Interviewer: The target is a liver fatty acid-binding protein from a cartilaginous fish, and the binder is a nanobody. The surface it covers combines strands rich in nonpolar side chains, short helices, and loops with exposed backbone and a few charges. Here are the two starting sequences, numbered sequentially along each chain rather than by an antibody scheme.
Target: MGISIKEKYSLVCYLSLLHCTDQTFIVMAFNGKYELENQDNFGPFMKALGLSDEMIEKGNDLKSVSEIVQNGNHFKITVTTGTKVLTNEFIVGQETDVQTPTGAKMKAIINLEGTNKLVLKAENVTSITELTGDRLVNTMTIGNIVYTRQSKKIC
Starting binder: QVQLVESGGGLVQPGGSLRLSCAASGFTSGPPNMAWFRQAPGKEREGVSWLEGDDGSTTYVDSVKDRFTISRHNANNTVYLQMNMLKPEDTAIYYCAAFDLFIGEIFFLYRRYWGQGTQVTVSS

Structure prediction before any mutation:
Amino acid sequence: MGISIKEKYSLVCYLSLLHCTDQTFIVMAFNGKYELENQDNFGPFMKALGLSDEMIEKGNDLKSVSEIVQNGNHFKITVTTGTKVLTNEFIVGQETDVQTPTGAKMKAIINLEGTNKLVLKAENVTSITELTGDRLVNTMTIGNIVYTRQSKKIC
Amino acid sequence: QVQLVESGGGLVQPGGSLRLSCAASGFTSGPPNMAWFRQAPGKEREGVSWLEGDDGSTTYVDSVKDRFTISRHNANNTVYLQMNMLKPEDTAIYYCAAFDLFIGEIFFLYRRYWGQGTQVTVSS
């Protein structure tokens, strides 16, 4: 008779993918809330960026939740790490100003490959974010060092 | 625009002291993570001391621990490196650095800002 709370959440996520018109389909595949489960090579990656061992140790223990709202090629992303919250918006393929934690603005272009892969190149770092099932996998590369984050969709 | 300007370098005898200053401008959302690096002739640039923006925590490499002190004057966003009991091996160009780092699921944004450097020479 009734739909469980888990089934309701699953149905809502499914219906988001069906939100389209007769003449166009609006891709909403990234929509959701994602919680960081694990990360690989955080220490070596941050050390290559010049951070101290103490900063690395503190950063490795922080919880991170990302909320993504996608409407076609328009994205709004809110990341909560510890007590800090940062929100940015962009349109795929268009130059945007990304606000950093210190309040500076950096120009960036984020490209979408297929329906499930976002690619950002900035300075000497490449960031690739891929949606695979209910997982969001983010891979960042500096030289030969590859840092990977995995987040699970929780809503 | 973020800008870092160092000052306070110079020539000093062994055992002497110097205080380096780094005036930081262009930050609008609280104090950034700051650091001092140094580069001796023929060597790679190395970190010396770090000051975290969030909680003010300080870190030092072993070779300068108990001789160097990093601090911040919040009113003018100036970071200092007090260097005591200086040795010839402390001779280097000292650089102020700031870190702007954001890691999210789509955004990895990293920028390290450098000053122009200030020479410190410890010699008889």
């Amino acid at each position: 008779m009734g739909i469980s709370i888990k089934e309701k959440y699953s149905l809502v996520c499914y219906l988001s993918l069906l939100h389209c018109t007769d003449q166009t389909f609006i891709v909403m595949a990234f929509n959701g809330k994602y919680e960081l489960e694990n990360q690989d090579n955080f220490g070596p990656f941050m050390k290559a960026l010049g951070l101290s061992d103490e900063m690395i140790e503190k950063g490795n223990d922080l919880k991170s939740v990302s909320e993504i709202v996608q409407n076609g090629n328009h994205f709004k992303i809110t990341v909560t790490t510890g007590t800090k919250v940062l929100t940015n918006e962009f349109i795929v393929g268009q130059e945007t100003d990304v606000q950093t934690p210190t309040g500076a603005k950096m120009k960036a272009i984020i490209n979408l490959e297929g329906t499930n892969k976002l690619v950002l190149k900035a300075e000497n770092v490449t960031s690739i974010t891929e949606l695979t099932g209910d997982r969001l996998v983010n891979t960042m590369t500096i030289g030969n060092i590859v840092y990977t984050r995995q987040s699970k969709k929780i809503c | 625009q973020v800008q870092l300007v160092e000052s306070g370098g110079g020539l000093v005898q062994p055992g002497g002291s110097l205080r380096l200053s780094c005036a930081a401008s262009g930050f609008t959302s609280g104090p950034p993570n700051m650091a001092w690096f140094r580069q001796a002739p023929g060597k790679e640039r190395e970190g010396v001391s770090w000051l975290e923006g969030d909680d003010g925590s300080t870190t030092y490499v072993d070779s300068v621990k108990d001789r160097f002190t990093i601090s911040r004057h919040n009113a003018n966003n100036t970071v200092y490196l007090q260097m005591n009991m200086l040795k010839p091996e402390d001779t280097a160009i000292y650089y102020c650095a700031a870190f702007d780092l954001f890691i999210g699921e789509i955004f990895f944004l990293y920028r390290r800002y450098w000053g122009q450097g200030t020479q410190v020479t410890v010699s008889s």
How does the binder sit on that surface?

Designer: Mostly through CDR3. Binder residues I106 and F107 lie among the target's I77, F90 and L118, while binder D100 bonds to T100 and T102. CDR1 runs along T102, and CDR2 places acids near K58 and K84. Every gain, loss or draw we discuss, like every structure, is a computed estimate and not a measurement.

Interviewer: The first trial combines F27S in CDR1, E52K in CDR2 and Y110S in CDR3. What do the old residues do?

Designer: F27 packs against the target's T102. E52 pairs with K58, touches M55 and sits close to the like-charged E54. Y110 packs on L49 and its side chain bonds to that residue's backbone. The trio is predicted to be severely damaging, so the starting design remains the running best. The model finds no convincing placement for the new side chains, which leaves no new contacts to read. Reversing the charge opposite K58 may contribute, but the three effects can't be separated.

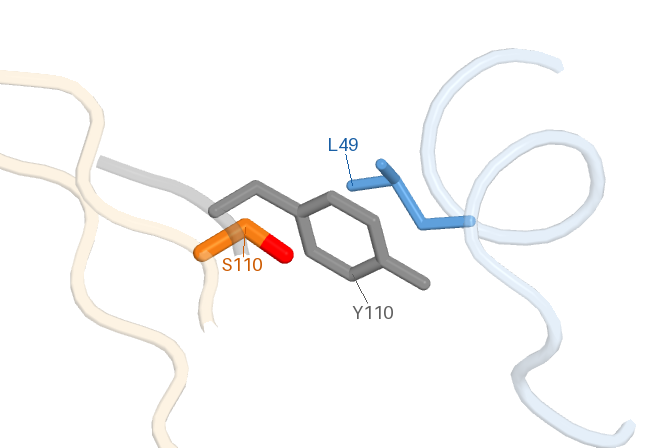
Y110S beside the target's L49, with the old side chain in gray, the new one in orange and the target residue in blue. These views use one predicted model apiece and draw its polar contacts as dashes; the text counts only contacts that most of the models share.

Interviewer: Next, three CDR3 substitutions on the same starting design: D100V, F102L and E105M. What is at stake?

Designer: D100 hydrogen-bonds to the target's T100 and T102. F102 packs on V79, L86 and P101. E105 forms a salt bridge with R149, bonds to S151 and packs on S66 and L136. The variant is expected to be a weaker binder, and the running best stays put. V100 now touches only T100, L102 loses V79, and M105 gains Y34 but gives up the salt bridge. Valine can't replace the aspartate's hydrogen bonds, a plausible contributor, though the trio hides each share.

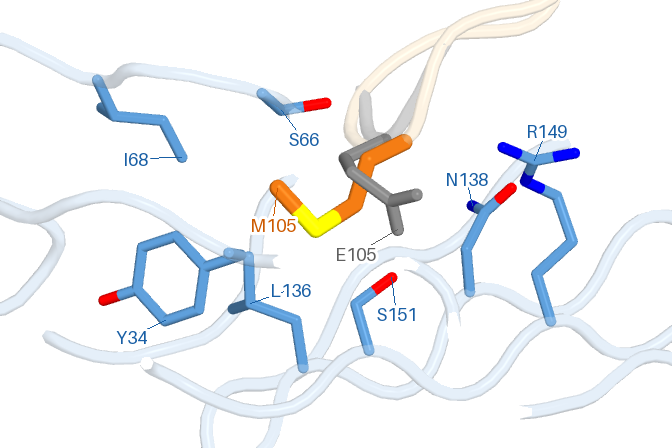
E105M near the target's Y34, S66, L136, R149 and S151.

Interviewer: Another CDR3 trio: I103E, E105W and F108W. What does it disturb?

Designer: I103 packs on the target's M46, M140, Y147 and R149, and F108 on F45, L49, V125 and M140. E105 has the R149 and S151 bonds just described. In the prediction, the trio draws level with the running best, so it isn't carried forward. E103 moves to F42, with a backbone bond to T81. W105 packs on V79, L86, N88 and V98, while W108 meets M46, M140 and Y147. The new tryptophan packing may offset the lost contacts, but no single substitution can be judged.

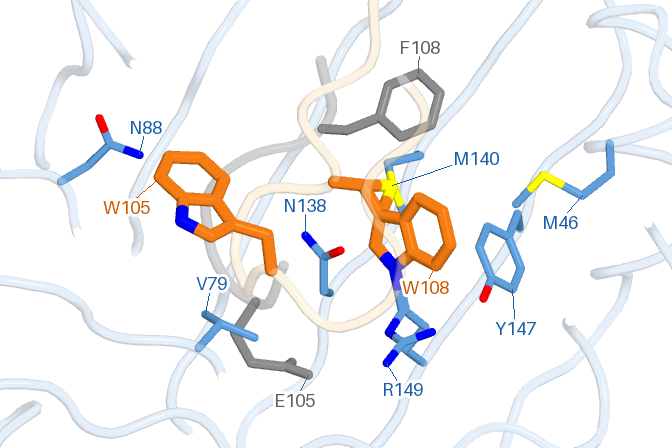
E105W and F108W near the target's V79, N88, M46, M140 and Y147.

Interviewer: Then F99Y, F102D and I103N together, still in CDR3?

Designer: F99 starts out packed on the target's G50. F102 and I103 hold the nonpolar contacts already described. The combination is predicted to be tolerated, with no clear change, and the running best is kept. Y99 packs on L49, G50 and L51, and its side chain bonds to the backbone of L49 and G50. D102 keeps only P101. N103 touches F42, bonds through its side chain to the G59 backbone, and through its own backbone to R149. Meanwhile binder E105 loses its salt bridge. New polar bonds may balance what is lost, but that is a reading of the whole set.

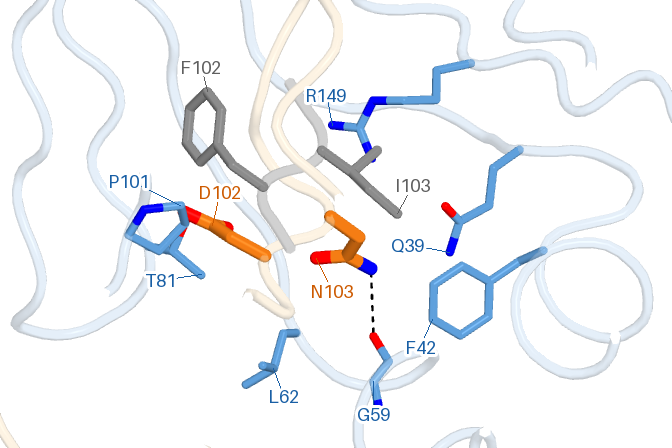
I103N and F102D near the target's F42, G59, P101 and R149, with the old binder laid onto the new pose.

Interviewer: E105P is a single substitution. What does proline replace?

Designer: It replaces a CDR3 glutamate that bonds to the target's R149 and S151 and packs on S66 and L136. It comes out neither ahead nor behind, and the running best is unchanged. P105 keeps the S66 and L136 packing but loses both polar partners. That retained packing may soften the loss, though the contacts don't fully explain the draw.

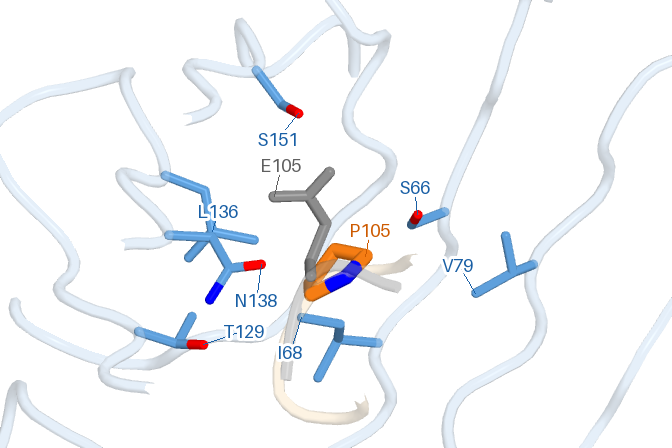
E105P near the target's S66, L136, N138 and S151.

Interviewer: Now S29L in CDR1 joins F102Y and I106V in CDR3. What are their starting roles?

Designer: S29 packs on the target's T102 and shares a backbone bond with it. F102 packs on V79, L86 and P101. I106 packs on I77, F90, L118 and T129, with a backbone bond to S127. This set comes out ahead in the prediction and becomes the running best. L29 keeps its T102 contacts and adds Q99 and G103. Y102 adds V98, whereas V106 loses T129 and the S127 bond. Leucine's larger nonpolar surface may help at the CDR1 edge, but the gain belongs to the trio.

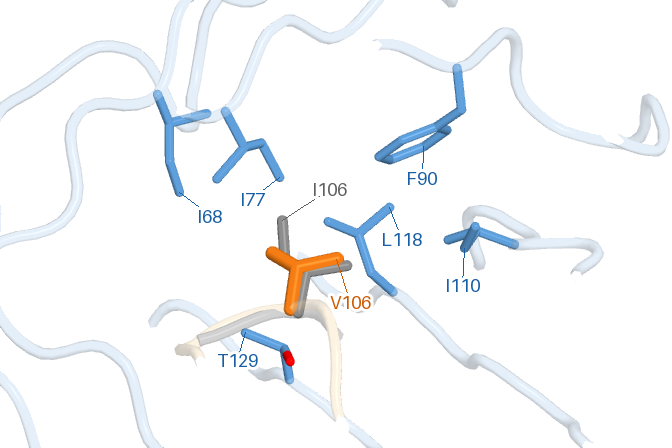
I106V near the target's I77, F90, L118 and T129.

Interviewer: On that new running best, E105D shortens the acid in CDR3. What does E105 contact there?

Designer: Its side chain bonds to the target's S66 and S151 and forms a salt bridge with R149, while its backbone bonds to T129 and N138. It also packs on S66, L136 and S151. The substitution is predicted to be advantageous and is carried forward. D105 bonds to S66, N138 and S151 through its side chain and still packs on S66 and L136, even though the salt bridge disappears. The shorter acid probably suits this polar patch better while keeping its charge.

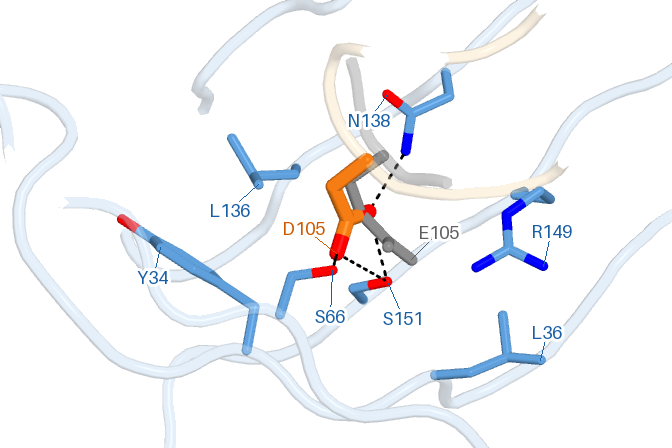
E105D near the target's S66, L136, N138, R149 and S151.

Interviewer: D100Q swaps a charged side chain for a longer neutral one. What does the aspartate do?

Designer: It bonds to the target's T100 and T102 and packs on both. With glutamine, the design is expected to be a weaker binder, so D100 stays in the running best. Q100 reaches M106 instead and makes neither threonine bond. Binder T28 also loses its backbone pairing with T102. The compact, charged aspartate appears to suit the threonines better than the longer, neutral side chain.

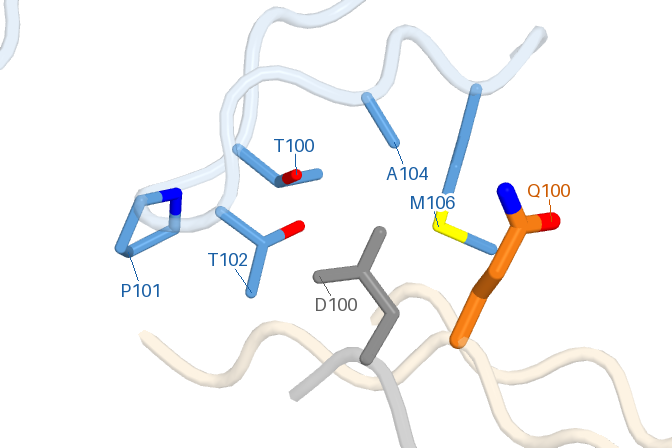
D100Q near the target's T100, T102 and M106.

Interviewer: R111Y, near the end of CDR3, trades a positive charge for an aromatic ring. What does R111 hold?

Designer: R111 packs on the target's M106 and forms a salt bridge with E123. The prediction puts the tyrosine variant far behind, and the running best keeps its arginine. Y111 still packs on M106 but has no link to E123. Tyrosine carries no positive charge to answer that glutamate, which is the likeliest reason.

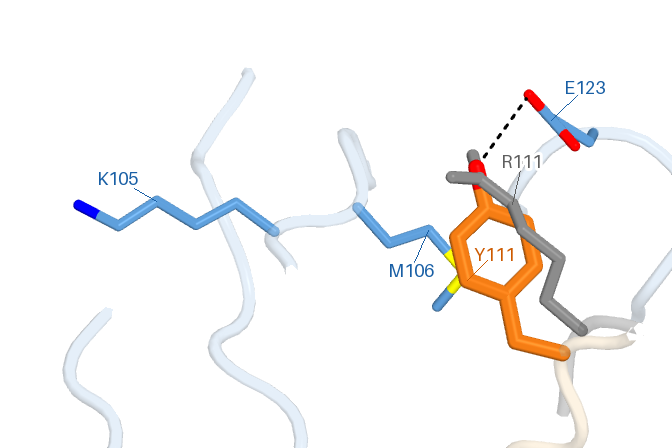
R111Y near the target's M106 and E123.

Interviewer: E52D shortens an acid in CDR2. What is E52 touching now?

Designer: It packs on the target's M55 and K58 and forms a salt bridge with K58. This one is expected to be a stronger binder, and it joins the running best. D52 preserves the salt bridge but drops the packing. Elsewhere, binder D105 regains its salt bridge with R149. Keeping the negative charge opposite K58 fits the result, but the direct contacts don't show why the shorter acid does better.

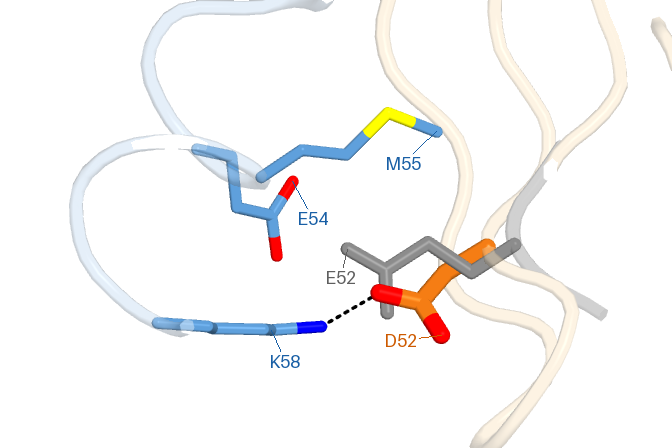
E52D near the target's E54, M55 and K58.

Interviewer: F107I takes an aromatic ring out of the middle of CDR3. What surrounds it?

Designer: F107 packs on the target's I77, N88, F90 and V98. Isoleucine is predicted to be tolerated, with no meaningful difference, so F107 remains. I107 keeps I77 and F90, loses N88 and V98, and picks up L120. Another sizeable nonpolar side chain seems able to occupy this mostly nonpolar area.

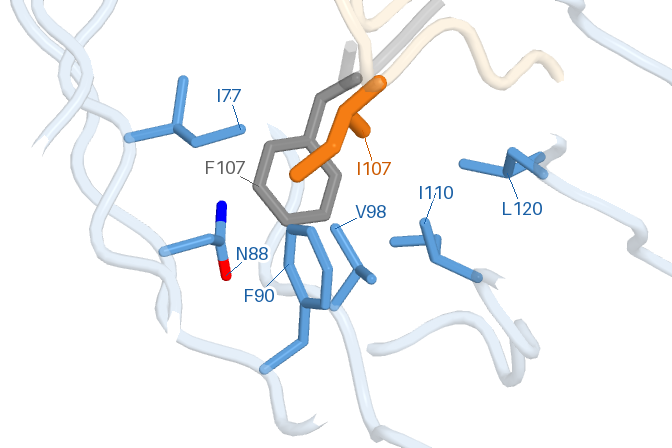
F107I near the target's I77, N88, F90, V98 and L120.

Interviewer: I103L only moves a branch within a nonpolar CDR3 side chain. What does I103 contact at this stage?

Designer: It packs on the target's M46, Y147 and R149. Leucine comes out ahead in the prediction and enters the running best. L103 keeps M46, and its backbone bonds to R149, but the side chain loses Y147 and R149. Binder D105 also gives up its R149 salt bridge while its backbone gains a bond to S66. Leucine's different shape may suit the site, though the contact list doesn't clearly explain the gain.

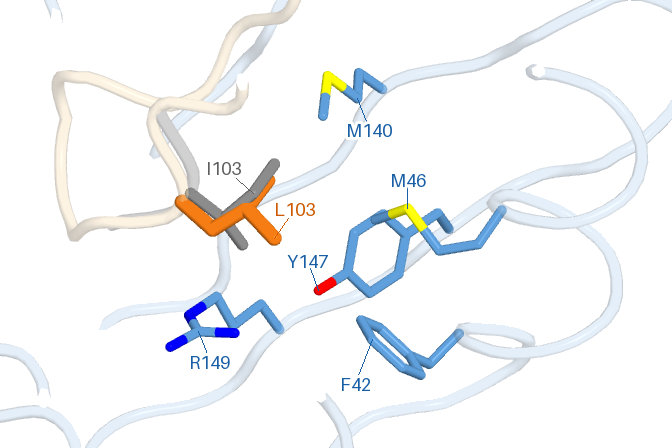
I103L near the target's M46, Y147 and R149.

Interviewer: Next come G30H in CDR1 and D100H and L103Q in CDR3. What do they replace?

Designer: G30 has only a marginal contact with the target's T102. D100 bonds to T100 and T102, and L103 has the M46 and R149 contacts just described. Together the substitutions are predicted to be strongly damaging, and none is kept. H30 gains K84 and P101, but H100 only packs on the threonines, and Q103 makes just faint contacts. Losing the aspartate's bonds is a likely contributor, consistent with D100Q, but the rest of this larger drop can't be assigned.

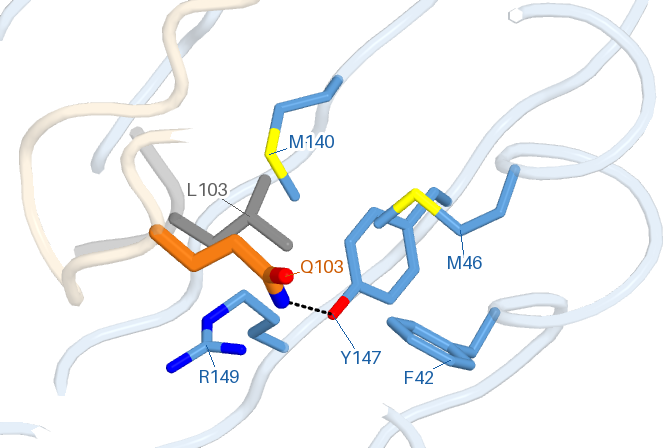
L103Q near the target's F42, M46, Y147 and R149.

Interviewer: F107Y adds a hydroxyl to that central CDR3 ring. Which neighbors would feel it?

Designer: The same four target residues: I77, N88, F90 and V98. Tyrosine comes out behind, and F107 is retained. Y107 still packs on all four, yet nearby binder V106 loses its backbone bond to N138. A polar hydroxyl in a mostly nonpolar setting is a plausible cost, and it fits with isoleucine being tolerated.

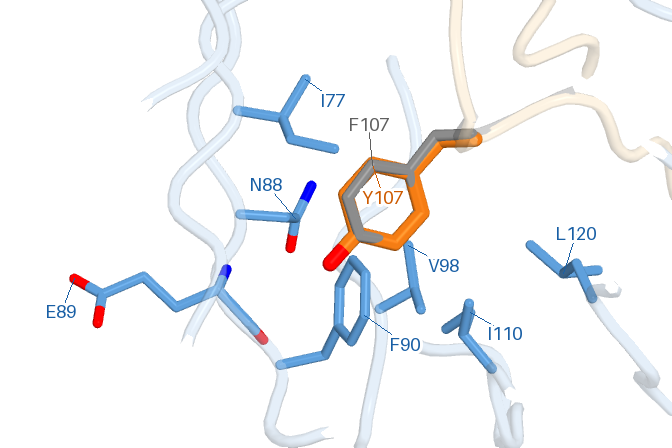
F107Y near the target's I77, N88, F90 and V98.

Interviewer: L29S restores the original CDR1 residue in the current background. What does L29 contribute?

Designer: It packs on the target's Q99, P101, T102 and G103 and shares a backbone bond with T102. Serine is predicted to perform about equally well, so L29 simply stays. S29 retains the T102 packing and backbone bond but loses the other three neighbors. The surviving T102 contacts may be enough here, which leaves leucine's share of the earlier gain in doubt.

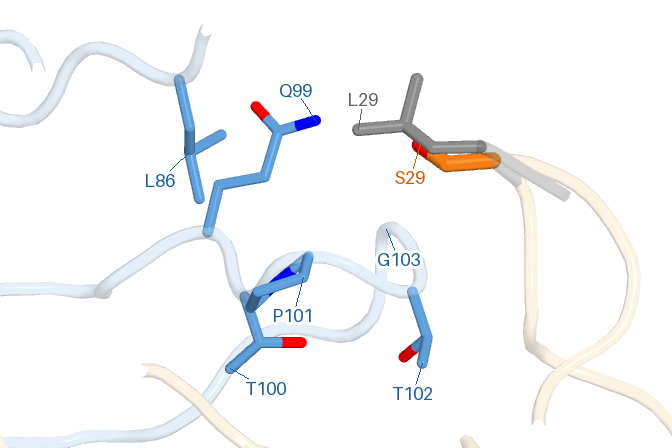
L29S near the target's Q99, P101, T102 and G103.

Interviewer: F99N removes an aromatic ring at the start of CDR3. What does the ring cover?

Designer: It packs on the target's G50 and L51. Asparagine is predicted to be severely damaging, and the running best keeps F99. N99 has only weak contact with L49, G50 and L51, and binder W50 loses its packing on L51. The small polar side chain probably can't replace the ring's nonpolar surface, whereas tyrosine was tolerated here as part of a trio.

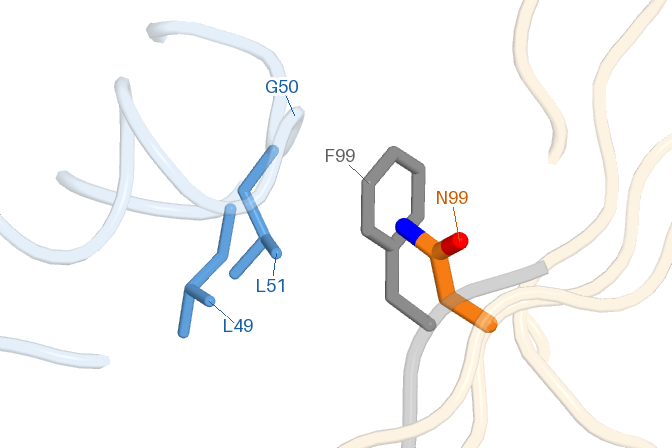
F99N near the target's L49, G50 and L51.

Interviewer: D105N removes the charge but keeps nearly the same size. What are D105's contacts now?

Designer: Its side chain bonds to the target's S66, N138 and S151, its backbone bonds to S66, and it packs on S66 and L136. Asparagine is expected to be a weaker binder, so D105 remains. Surprisingly, N105 gains contacts: it packs on Y34, S64 and V65 and bonds to S64 as well as to several backbones, though it loses N138 and L136. The contacts don't explain the drop; they do show that a longer list needn't mean a better prediction.

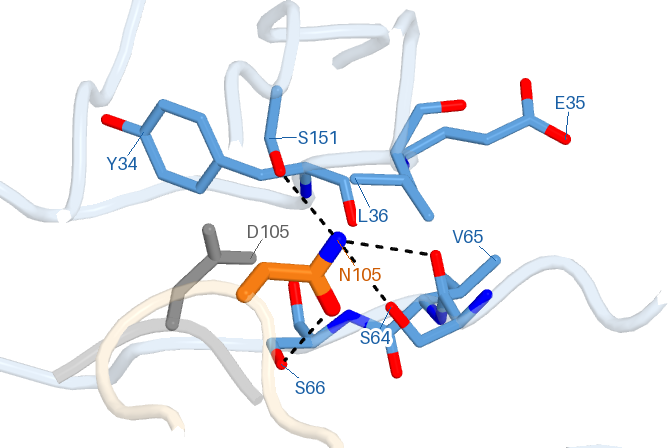
D105N near the target's Y34, S64, V65, S66 and S151.

Interviewer: So which design is the overall best, and how does it compare with the start?

Designer: It is the running best after I103L, carrying S29L, E52D, F102Y, I103L, E105D and I106V. It is predicted to be a far stronger binder than the starting design, though whether it really binds is unknown.
Best design: QVQLVESGGGLVQPGGSLRLSCAASGFTLGPPNMAWFRQAPGKEREGVSWLDGDDGSTTYVDSVKDRFTISRHNANNTVYLQMNMLKPEDTAIYYCAAFDLYLGDVFFLYRRYWGQGTQVTVSS

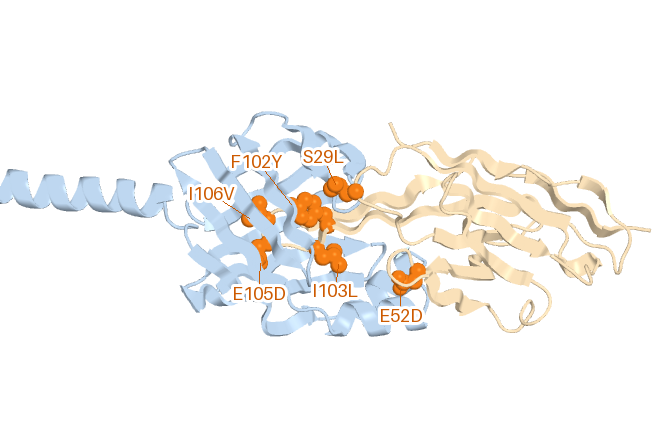
The whole complex, with the target in pale blue, the binder in pale orange and the side chains that differ from the start as orange spheres.

Interviewer: What does this target want from a binder?

Designer: The predictions favor a CDR3 that combines nonpolar bulk with well-placed charges. At binder position 99, they favor an aromatic ring over the target's G50 and L51, and asparagine is a poor substitute. At 100, aspartate suits T100 and T102; every replacement tried falls behind, though only glutamine was tested alone. Position 107 wants a nonpolar side chain near I77 and F90: phenylalanine or isoleucine, not tyrosine. Arginine at 111 answers E123, and losing it is costly.

Aspartate is the best choice seen at 105, beside S66, N138 and S151, and also at 52, opposite K58. Leucine is favored over isoleucine at 103, but polar residues there were tried only in mixed sets, with mixed results. Position 29 accepts serine or leucine. Tyrosine at 102 and valine at 106 arrived together, so their separate value is unresolved.

What to avoid, then, is removing the acid at 100, the ring at 99 or the positive charge at 111, and judging a substitution by its number of contacts alone.